The target is Immunity protein 10 from Gordonia: MITASYDRHVDLGCEVLVFIDSESGDCLQIQRDLPALVDPAAPGGADATGRYCLTTGVGAPVYDGIEEWRRRDDLFEFALTPRAARMFGGNPWLEFRITPIEGSTVDDIAEHLRRLVG

The starting antibody Fv, its heavy and light chains each numbered sequentially: VH: QVQLVQSGAEVKKPGSSVKVSCKASGGHVLSIGISWVRQAPGQGLEYLGEVFIFIGITNYNKKFKGRVTITADKSTSTAYMELSSLRSEDTAVYYCARSLLLGGFFGIGLAYWGQGTMVTVSS VL: DVVMTQSPLSLPVTLGQPASISCRSSQSLQHEGGENFLNWFQQRPGQSPRRLIYKATNKLSGVPDRFSGSGSGTDFTLKISRVEAEDVGVYYCMQSLYEPPTFGQGTKLEIK

Predicted starting complex, target first:
């Protein structure tokens, strides 16, 4: 069973969407820096968000590693770039059937994923 | 709001072991990591290792390979650091610090630190 | 291990004047995304360290505007535009790109 959550860590300057298999401990984490307080009049300031990155908890993170994703009910499917696929033993396709933590819905997780990845 | 509370000071003899605890409280975070860093009196900072409490992944500074063991208890949100075969040069304040899987390269954020645990190794 | 070298090791500063602390790494800290995995910490007397800056330039919430970080690759700088009494303490840089993470020797900032 895979638990999923989204958290904003203002104290750490980032936002995190994570999928964790509570039995195996396997993890996919999608992280992005939160924007600094932005002056809307400054050139480019309103869009000064960082790129998202991926990690499994082992090795260096990979930036922009999701080519596409889709959702069917509580099932999330990811097509990964070759670099990101190396984090998963070369497998370019991932599936997660999730149970979000309390206070969150599958729709909430999907909305966060769309906002982070596109 | 995340607080890290460590166990109390310890006095140990050379050759023994010490186990220090670090309880994380204040919110629910699936990606929480706890790093361990020590500071000998009047000296700088030295990384020992880390654990990501929910996923159980650990990283160790190879300098301490074989002497340091880091574990976690998900149910209590507590990390433990055990250092064995203690020597007088292991006398230090041992800190735990909150990190993320990606505060930088995997798991090194160290945003908030516990109060520290003095470990004194003397005969 | 990546060696982090700070300079100066002792930095006496007059209140209200600027301070600058240098940190050099033995290997580039720049990752594929162009970001530099260099952190700055402050340890006030008798207190635990706290992180001020991550990824070389990004200030954490609650860090005063007078602090700024700059640099890339192997050379990094922490600046304090106007030193206040509360800034007394030891400042450490730390790299977080290579295992194990490693710290500089520390720079002790004092009011003269």
């Amino acid at each position: 069973m895979i638990t999923a959550s989204y958290d904003r860590h203002v104290d750490l300057g980032c936002e995190v969407l994570v999928f964790i298999d509570s039995e195996s401990g396997d993890c996919l984490q999608i992280q992005r820096d939160l924007p600094a307080l932005v002056d809307p009049a400054a050139p480019g300031g309103a869009d000064a968000t960082g790129r998202y990155c991926l990690t499994t908890g082992v090795g260096a993170p990979v930036y922009d590693g999701i080519e596409e994703w889709r959702r069917r009910d509580d099932l999330f499917e990811f097509a990964l770039t070759p670099r990101a696929a190396r984090m998963f033993g070369g497998n370019p396709w991932l599936e997660f059937r999730i149970t979000p933590i309390e206070g969150s819905t599958v729709d909430d997780i999907a909305e966060h994923l769309r906002r982070l990845v596109g | 709001q995340v607080q890290l509370v460590q166990s109390g000071a310890e006095v140990k003899k050379p050759g023994s072991s010490v186990k220090v605890s670090c309880k994380a409280s204040g919110g629910h975070v699936l990606s929480i990591g706890i790093s361990w860093v020590r500071q000998a009196p009047g000296q700088g900072l030295e990384y020992l290792g880390e654990v990501f409490i929910f996923i159980g992944i650990t990283n160790y500074n190879k300098k301490f390979k074989g002497r340091v063991t880091i574990t976690a208890d998900k149910s209590t949100s507590t990390a433990y650091m055990e250092l064995s075969s203690l020597r007088s040069e292991d006398t230090a304040v041992y800190y735990c610090a909150r990190s993320l899987l990606l505060g930088g390269f995997f798991g090194i954020g160290l945003a908030y630190w516990g109060q520290g645990t003095m470990v004194t190794v003397s005969s | 291990d990546v060696v982090m070298t700070q300079s100066p090791l002792s930095l006496p500063v007059t209140l209200g004047q600027p301070a600058s602390i240098s940190c050099r790494s033995s290997q580039s800290l720049q990752h594929e995304g162009g970001e530099n995995f260099l952190n700055w910490f402050q340890q006030r007397p008798g207190q635990s360290p706290r992180r001020l800056i991550y990824k070389a330039t990004n200030k954490l919430s609650g860090v005063p505007d007078r602090f700024s970080g700059s640099g890339s690759g192997t050379d990094f700088t922490l600046k304090i535009s106007r030193v206040e009494a509360e800034d007394v303490g030891v400042y450490y840089c730390m790299q977080s790109l290579y295992e194990p993470p490693t710290f500089g020797q520390g720079t002790k900032l004092e009011i003269k």

All structures, and all verdicts on whether binding rises, falls or holds, are computed rather than measured.

## Mutant 1: neighbours in CDR-L1

Q: Do light G34I and E35D make this a better or a worse binder?

A: A better one, by prediction, and both are carried forward. Light Gly34 has no stable contact, whereas isoleucine rests against target Tyr63. Light Asp35 keeps the glutamate's hydrogen bond to Tyr63, also lies against that residue, and no longer puts a negative charge close to target Asp33. Light Glu32 now meets Tyr63 too. Better packing and less repulsion could each contribute.

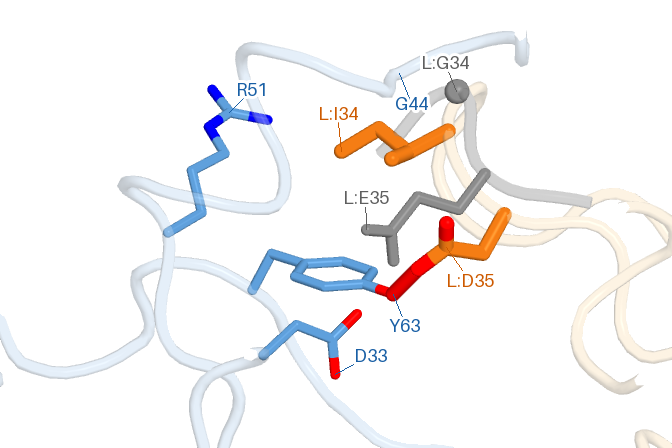
Light E35D and G34I, with old side chains in gray, new ones in orange, and target Asp33, Arg51 and Tyr63 in blue. Only one of the repeated predictions is pictured each time, with dashes for its possible hydrogen bonds; the description keeps to bonds found in a majority of the models.

## Mutant 2: polar groups in CDR-H3

Q: Would binding be better or worse after heavy L100Y, L102E and Y112S?

A: Worse, the prediction says, so they are dropped. Heavy Tyr100 keeps target His9 and Leu12 and adds Val16 and Gln29, while heavy Ser112 turns a glancing contact with target Asp11 into a hydrogen bond. Heavy Glu102, however, gives up the leucine's contacts with target Cys27 and Gln29, including a backbone hydrogen bond, to bond with Gln31. That exchange may be costly, though no substitution is tested alone.

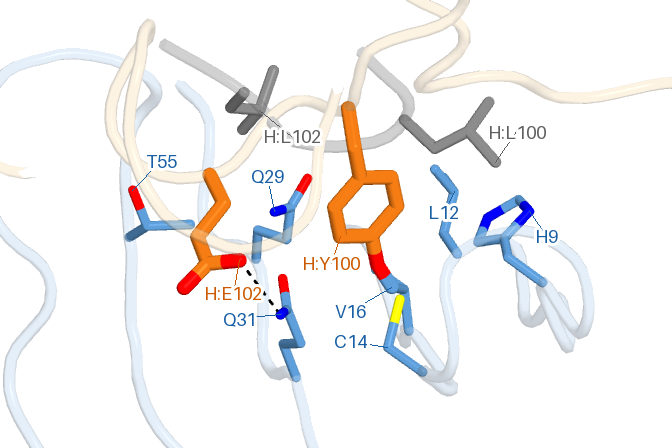
Heavy L102E and L100Y with target His9, Leu12, Val16, Gln29 and Gln31.

## Mutant 3: light position 31

Q: Light H31Y would impair recognition of the target. True?

A: Not true; predicted recognition stays steady, and the best design so far is unchanged. Both residues hydrogen-bond to the backbone of target Pro61. The histidine lies against target Ala60 and Pro61, the tyrosine against Tyr63, and neighbouring light residues lose some packing. It looks like an even trade.

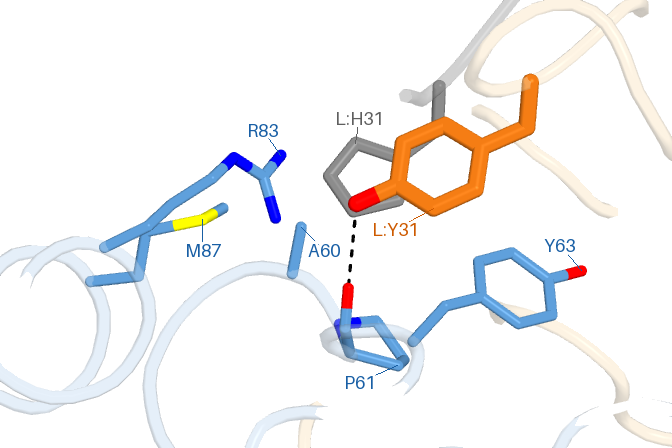
Light H31Y with target Ala60, Pro61 and Tyr63.

## Mutant 4: rings in CDR-H1 and CDR-H3

Q: Do heavy H28T, L101W and F106L give a better or a worse binder?

A: Neither; it is predicted to be comparable and is not kept. Heavy Trp101 sits against target Cys27 and Gln29, with a backbone hydrogen bond to the latter, which leucine only grazes. Meanwhile heavy Thr28 loses target Ile101 and scarcely reaches Asp7, and heavy Leu106 meets target Gln31 in place of Gly59, Ala60 and Pro61. Gains and losses may cancel.

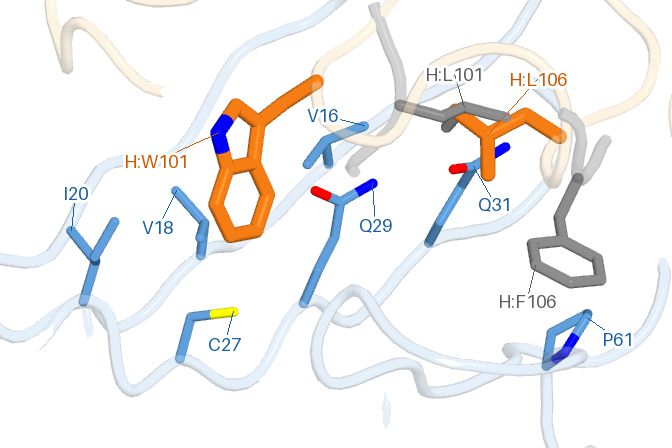
Heavy L101W and F106L with target Cys27, Gln29, Gln31 and Pro61.

## Mutant 5: moving bulk within CDR-H3

Q: Would the Fv bind better or worse after heavy L101W, F106G and I108Y?

A: Better, as modelled, and this becomes the best design so far. Heavy Ile108 contacts target Leu12 and Cys14. Tyrosine keeps these, extends to target Gly13, Gln31 and Asp33, and hydrogen-bonds to both the backbone and side chain of Asp33, which an isoleucine side chain cannot do. Heavy Trp101 replaces a faint contact with packing against target Gln29 and Thr55, while heavy Gly106 abandons target Gly59 to Pro61. The tyrosine is a plausible contributor, but the result belongs to the set.

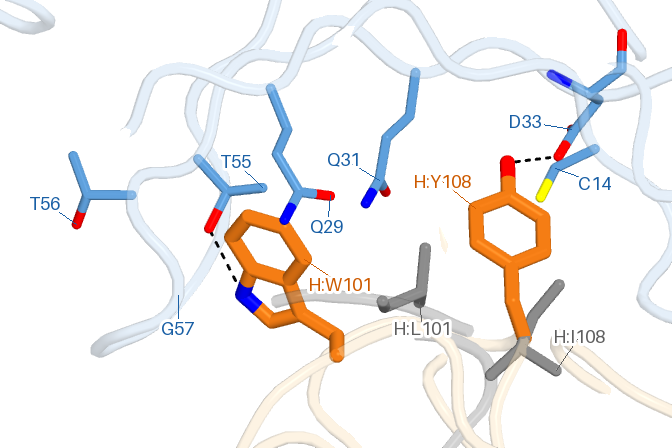
Heavy L101W and I108Y with target Cys14, Gln29, Gln31, Asp33 and Thr55.

## Mutant 6: heavy position 55

Q: Suppose someone claims that heavy I55W impairs recognition. True?

A: True, according to the prediction, so isoleucine stays. Tryptophan retains the contact with target Ile20 and adds Ser22, but heavy Tyr108 loses its hydrogen bond to the backbone of target Asp33. Perhaps accommodating the large ring disturbs the fit elsewhere.

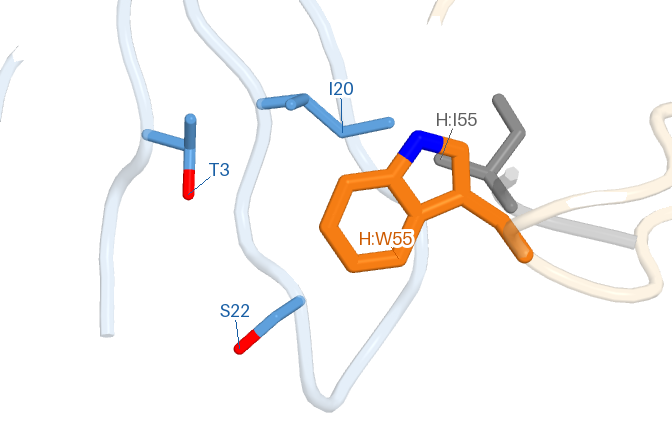
Heavy I55W with target Thr3, Ile20 and Ser22.

## Mutant 7: both chains at once

Q: Is the binder better or worse with heavy F54Y and I55L plus light H31Y and N58R?

A: Better, by computation, and all are kept. Heavy Phe54 has no lasting contact, but tyrosine nestles against target Met1 and Ile20 and hydrogen-bonds to the Ile2 backbone. Light Asn58 only brushes target Asp33; the longer, positive arginine forms a salt bridge with it, touches Ala36 and hydrogen-bonds to the Asp47 backbone. Heavy Leu55 and light Tyr31 preserve their predecessors' contacts. The new polar interactions may outweigh a lost salt bridge between heavy Arg98 and target Asp11.

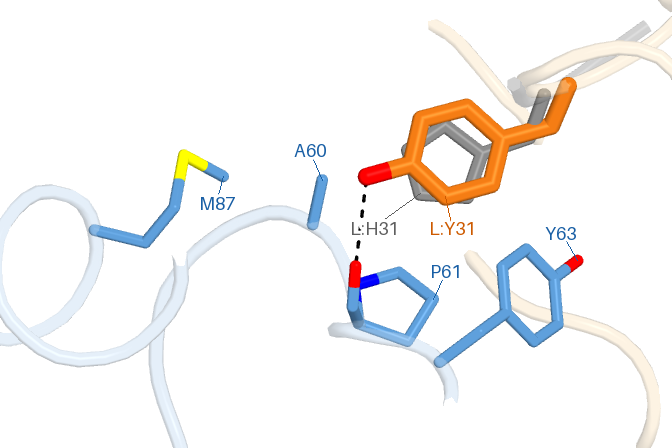
Light H31Y with target Ala60, Pro61, Tyr63 and Met87.

## Mutant 8: heavy position 104

Q: Would binding be better or worse after heavy G104E?

A: Worse, going by the prediction, so glycine remains. Neither residue makes a consistent target contact, and direct contacts do not explain the result. Elsewhere, changes are mixed: heavy Arg98 regains its salt bridge, while heavy Tyr54 loses target Met1. The loop may need glycine's flexibility, or tolerate the charge poorly.

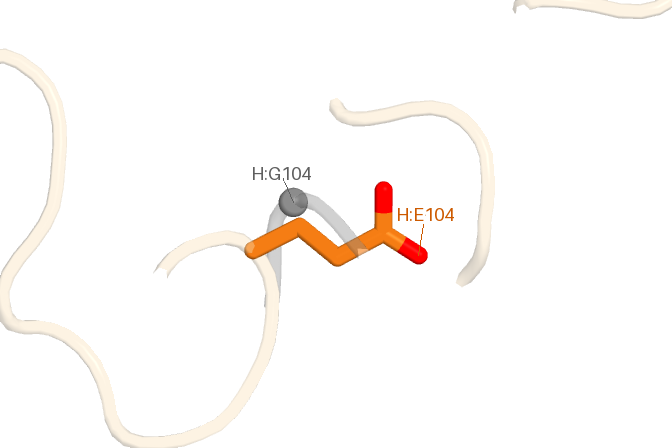
Heavy G104E, with no target residue near enough to be drawn.

## Mutant 9: CDR-H2, CDR-H3 and CDR-L2

Q: Heavy Y54V and W101L with light T57V and R58Y would impair recognition. True?

A: True; modelled recognition suffers, and the mutant is set aside. Heavy Val54 loses the tyrosine's hold on target Met1, Ile2 and Ile20. Light Tyr58 touches target Thr49 but forfeits the Asp33 salt bridge and Asp47 hydrogen bond. Heavy 101 and light 57 have only marginal contacts beforehand and gain nothing firm, so the other substitutions seem the likelier causes.

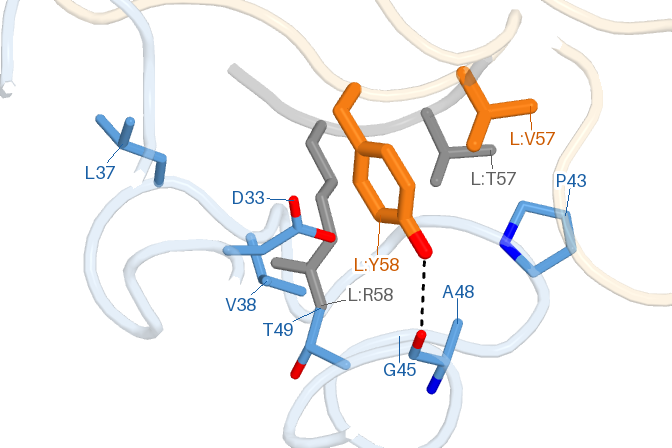
Light R58Y and T57V with target Asp33, Leu37, Val38 and Thr49.

## Mutant 10: heavy position 108

Q: Does heavy Y108D make a better or a worse binder?

A: A worse one, as computed, so tyrosine is retained. Its packing against target Gly13, Cys14 and Asp33 and its hydrogen bonds to Asp33 give way to a slight touch on Leu12. The binder also shifts on the target. Aspartate is probably too short to fill this site, and its charge ill suited to an acidic partner.

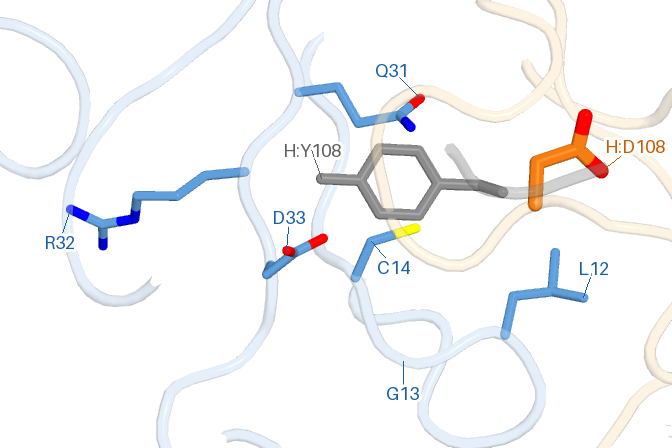
Heavy Y108D with target Leu12, Gly13, Cys14 and Asp33.

## Mutant 11: heavy position 28

Q: Would the Fv bind better or worse after heavy H28T alone?

A: Neither; binding is expected to be similar, and histidine stays. Threonine also touches and hydrogen-bonds to target Asp7, losing only Ile101. A small polar side chain appears sufficient here.

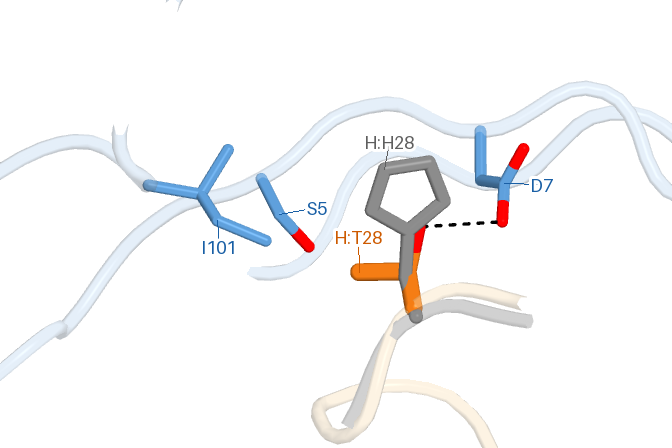
Heavy H28T with target Ser5, Asp7 and Ile101.

## Mutant 12: exchanging aromatics

Q: Heavy Y108W with light Y31F and Y54F would impair recognition. True?

A: True, and the predicted loss is large, so none is kept. Heavy Trp108 has no stable contact where tyrosine bonds to target Asp33. Light Phe31 keeps target Tyr63 but loses Ala60 and Pro61, including the backbone hydrogen bond. In the framework, light Phe54 trades faint contacts for packing against target Leu37. Heavy Tyr54 also loses its grip on the target's N-terminus. Each substitution removes a hydroxyl, suggesting that rings alone are not enough, though tryptophan's bulk may matter too.

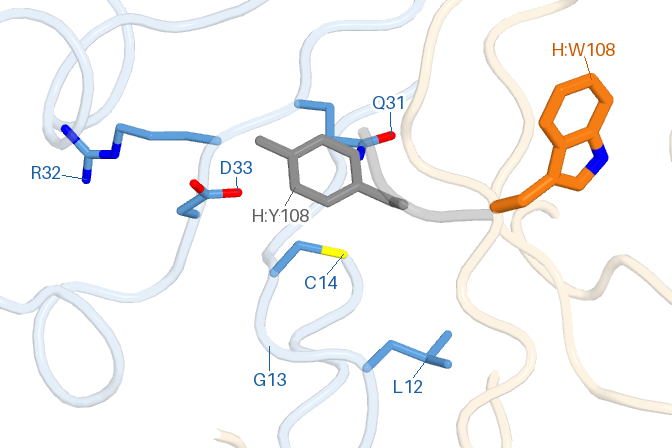
Heavy Y108W with target Gly13, Cys14, Gln31 and Asp33.

## Mutant 13: heavy position 111

Q: Does heavy A111G leave us with a better or a worse binder?

A: A better one, by prediction, and it becomes the best design so far. Alanine rests against target Leu12, while glycine merely skims Asp11 and Leu12. Yet target Asp11 gains a salt bridge from heavy Arg98 and a hydrogen bond from the backbone of heavy Tyr112. Removing the methyl group may let the base of the loop settle around that aspartate.

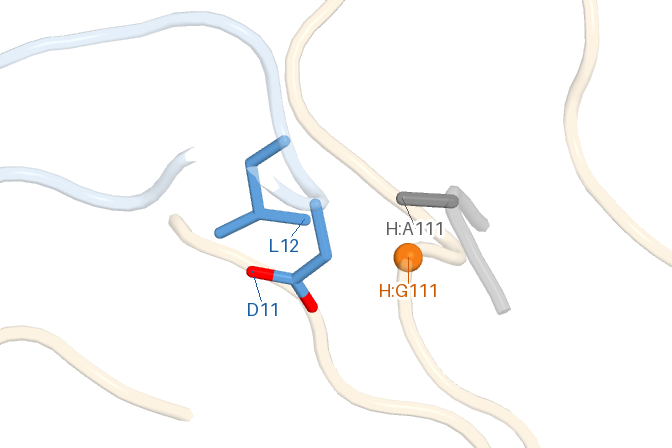
Heavy A111G with target Asp11 and Leu12.

## Mutant 14: heavy positions 31 and 109

Q: Would binding be better or worse after heavy S31A and G109I?

A: Neither; computed binding is similar, and the pair is not adopted. Heavy Ala31 loses the serine's hydrogen bond to target His9 and its contact with Val16, only brushing Val18 and Gln29. Heavy 109 hardly reaches target Leu12 either way. The contacts do not show why the lost bond has no evident cost.

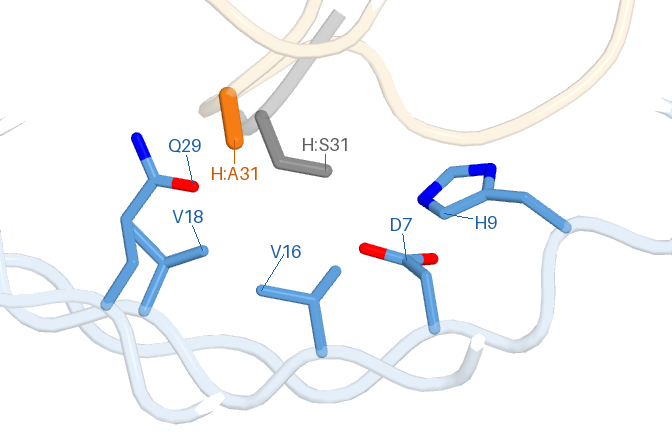
Heavy S31A with target His9, Val16, Val18 and Gln29.

## Mutant 15: aliphatic side chains

Q: Heavy Y112V with light Y31L would impair recognition. True?

A: True in the model, so both tyrosines stay. Heavy Val112 preserves the packing and backbone hydrogen bond with target Asp11. Light Leu31 keeps target Tyr63 but loses Ala60, Pro61 and the hydrogen bond there. That makes light Y31L the likelier cause, although hydrogen bonds to target His9 and Asp33 also disappear elsewhere.

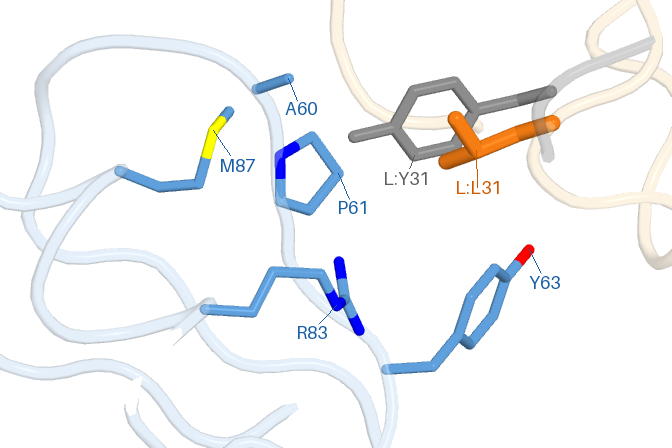
Light Y31L with target Ala60, Pro61 and Tyr63.

## What the predictions favor

The best design overall is mutant 13: VH: QVQLVQSGAEVKKPGSSVKVSCKASGGHVLSIGISWVRQAPGQGLEYLGEVFIYLGITNYNKKFKGRVTITADKSTSTAYMELSSLRSEDTAVYYCARSLWLGGFGGYGLGYWGQGTMVTVSS VL: DVVMTQSPLSLPVTLGQPASISCRSSQSLQYEGIDNFLNWFQQRPGQSPRRLIYKATRKLSGVPDRFSGSGSGTDFTLKISRVEAEDVGVYYCMQSLYEPPTFGQGTKLEIK

It carries heavy F54Y, I55L, L101W, F106G, I108Y and A111G, and light H31Y, G34I, E35D and N58R. It is predicted to bind far better than the start, with a confidently modelled interface.

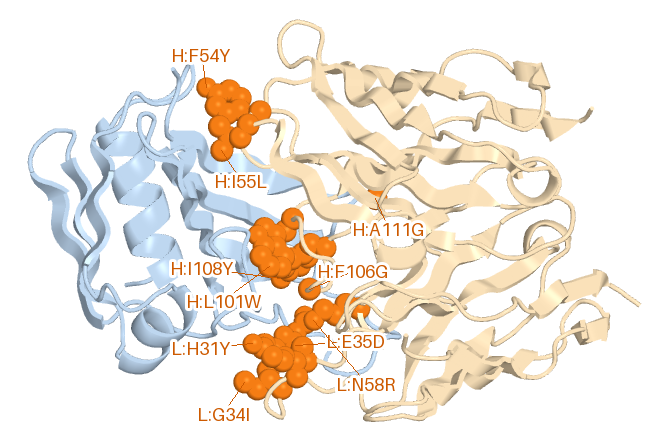
The final complex, with the target in pale blue, the binder in pale orange, and side chains that differ from the start as orange spheres.

The predictions favor surrounding target Asp33 with hydrogen-bond donors and positive charge: heavy Tyr108 and light Tyr54, Lys55 and Arg58. Target Asp11 pairs with heavy Arg98 and the backbone of heavy 112, apparently helped by glycine at heavy 111.

Rings that can also hydrogen-bond seem to suit the target's backbone: tyrosine at heavy 54 for target Ile2, and histidine or tyrosine at light 31 for target Pro61. Medium-sized hydrophobic side chains supply packing, with heavy Leu30 and Leu55 against target Ile20, and light Ile34 joining light Asp35 at target Tyr63. Heavy 28 accepts histidine or threonine.

The predictions disfavor aspartate at heavy 108, glutamate at heavy 104 and tryptophan at heavy 55. Less directly, the combined mutants argue against tryptophan at heavy 108, stripping the polar group from heavy 54 or light 31, and removing the positive charge at light 58.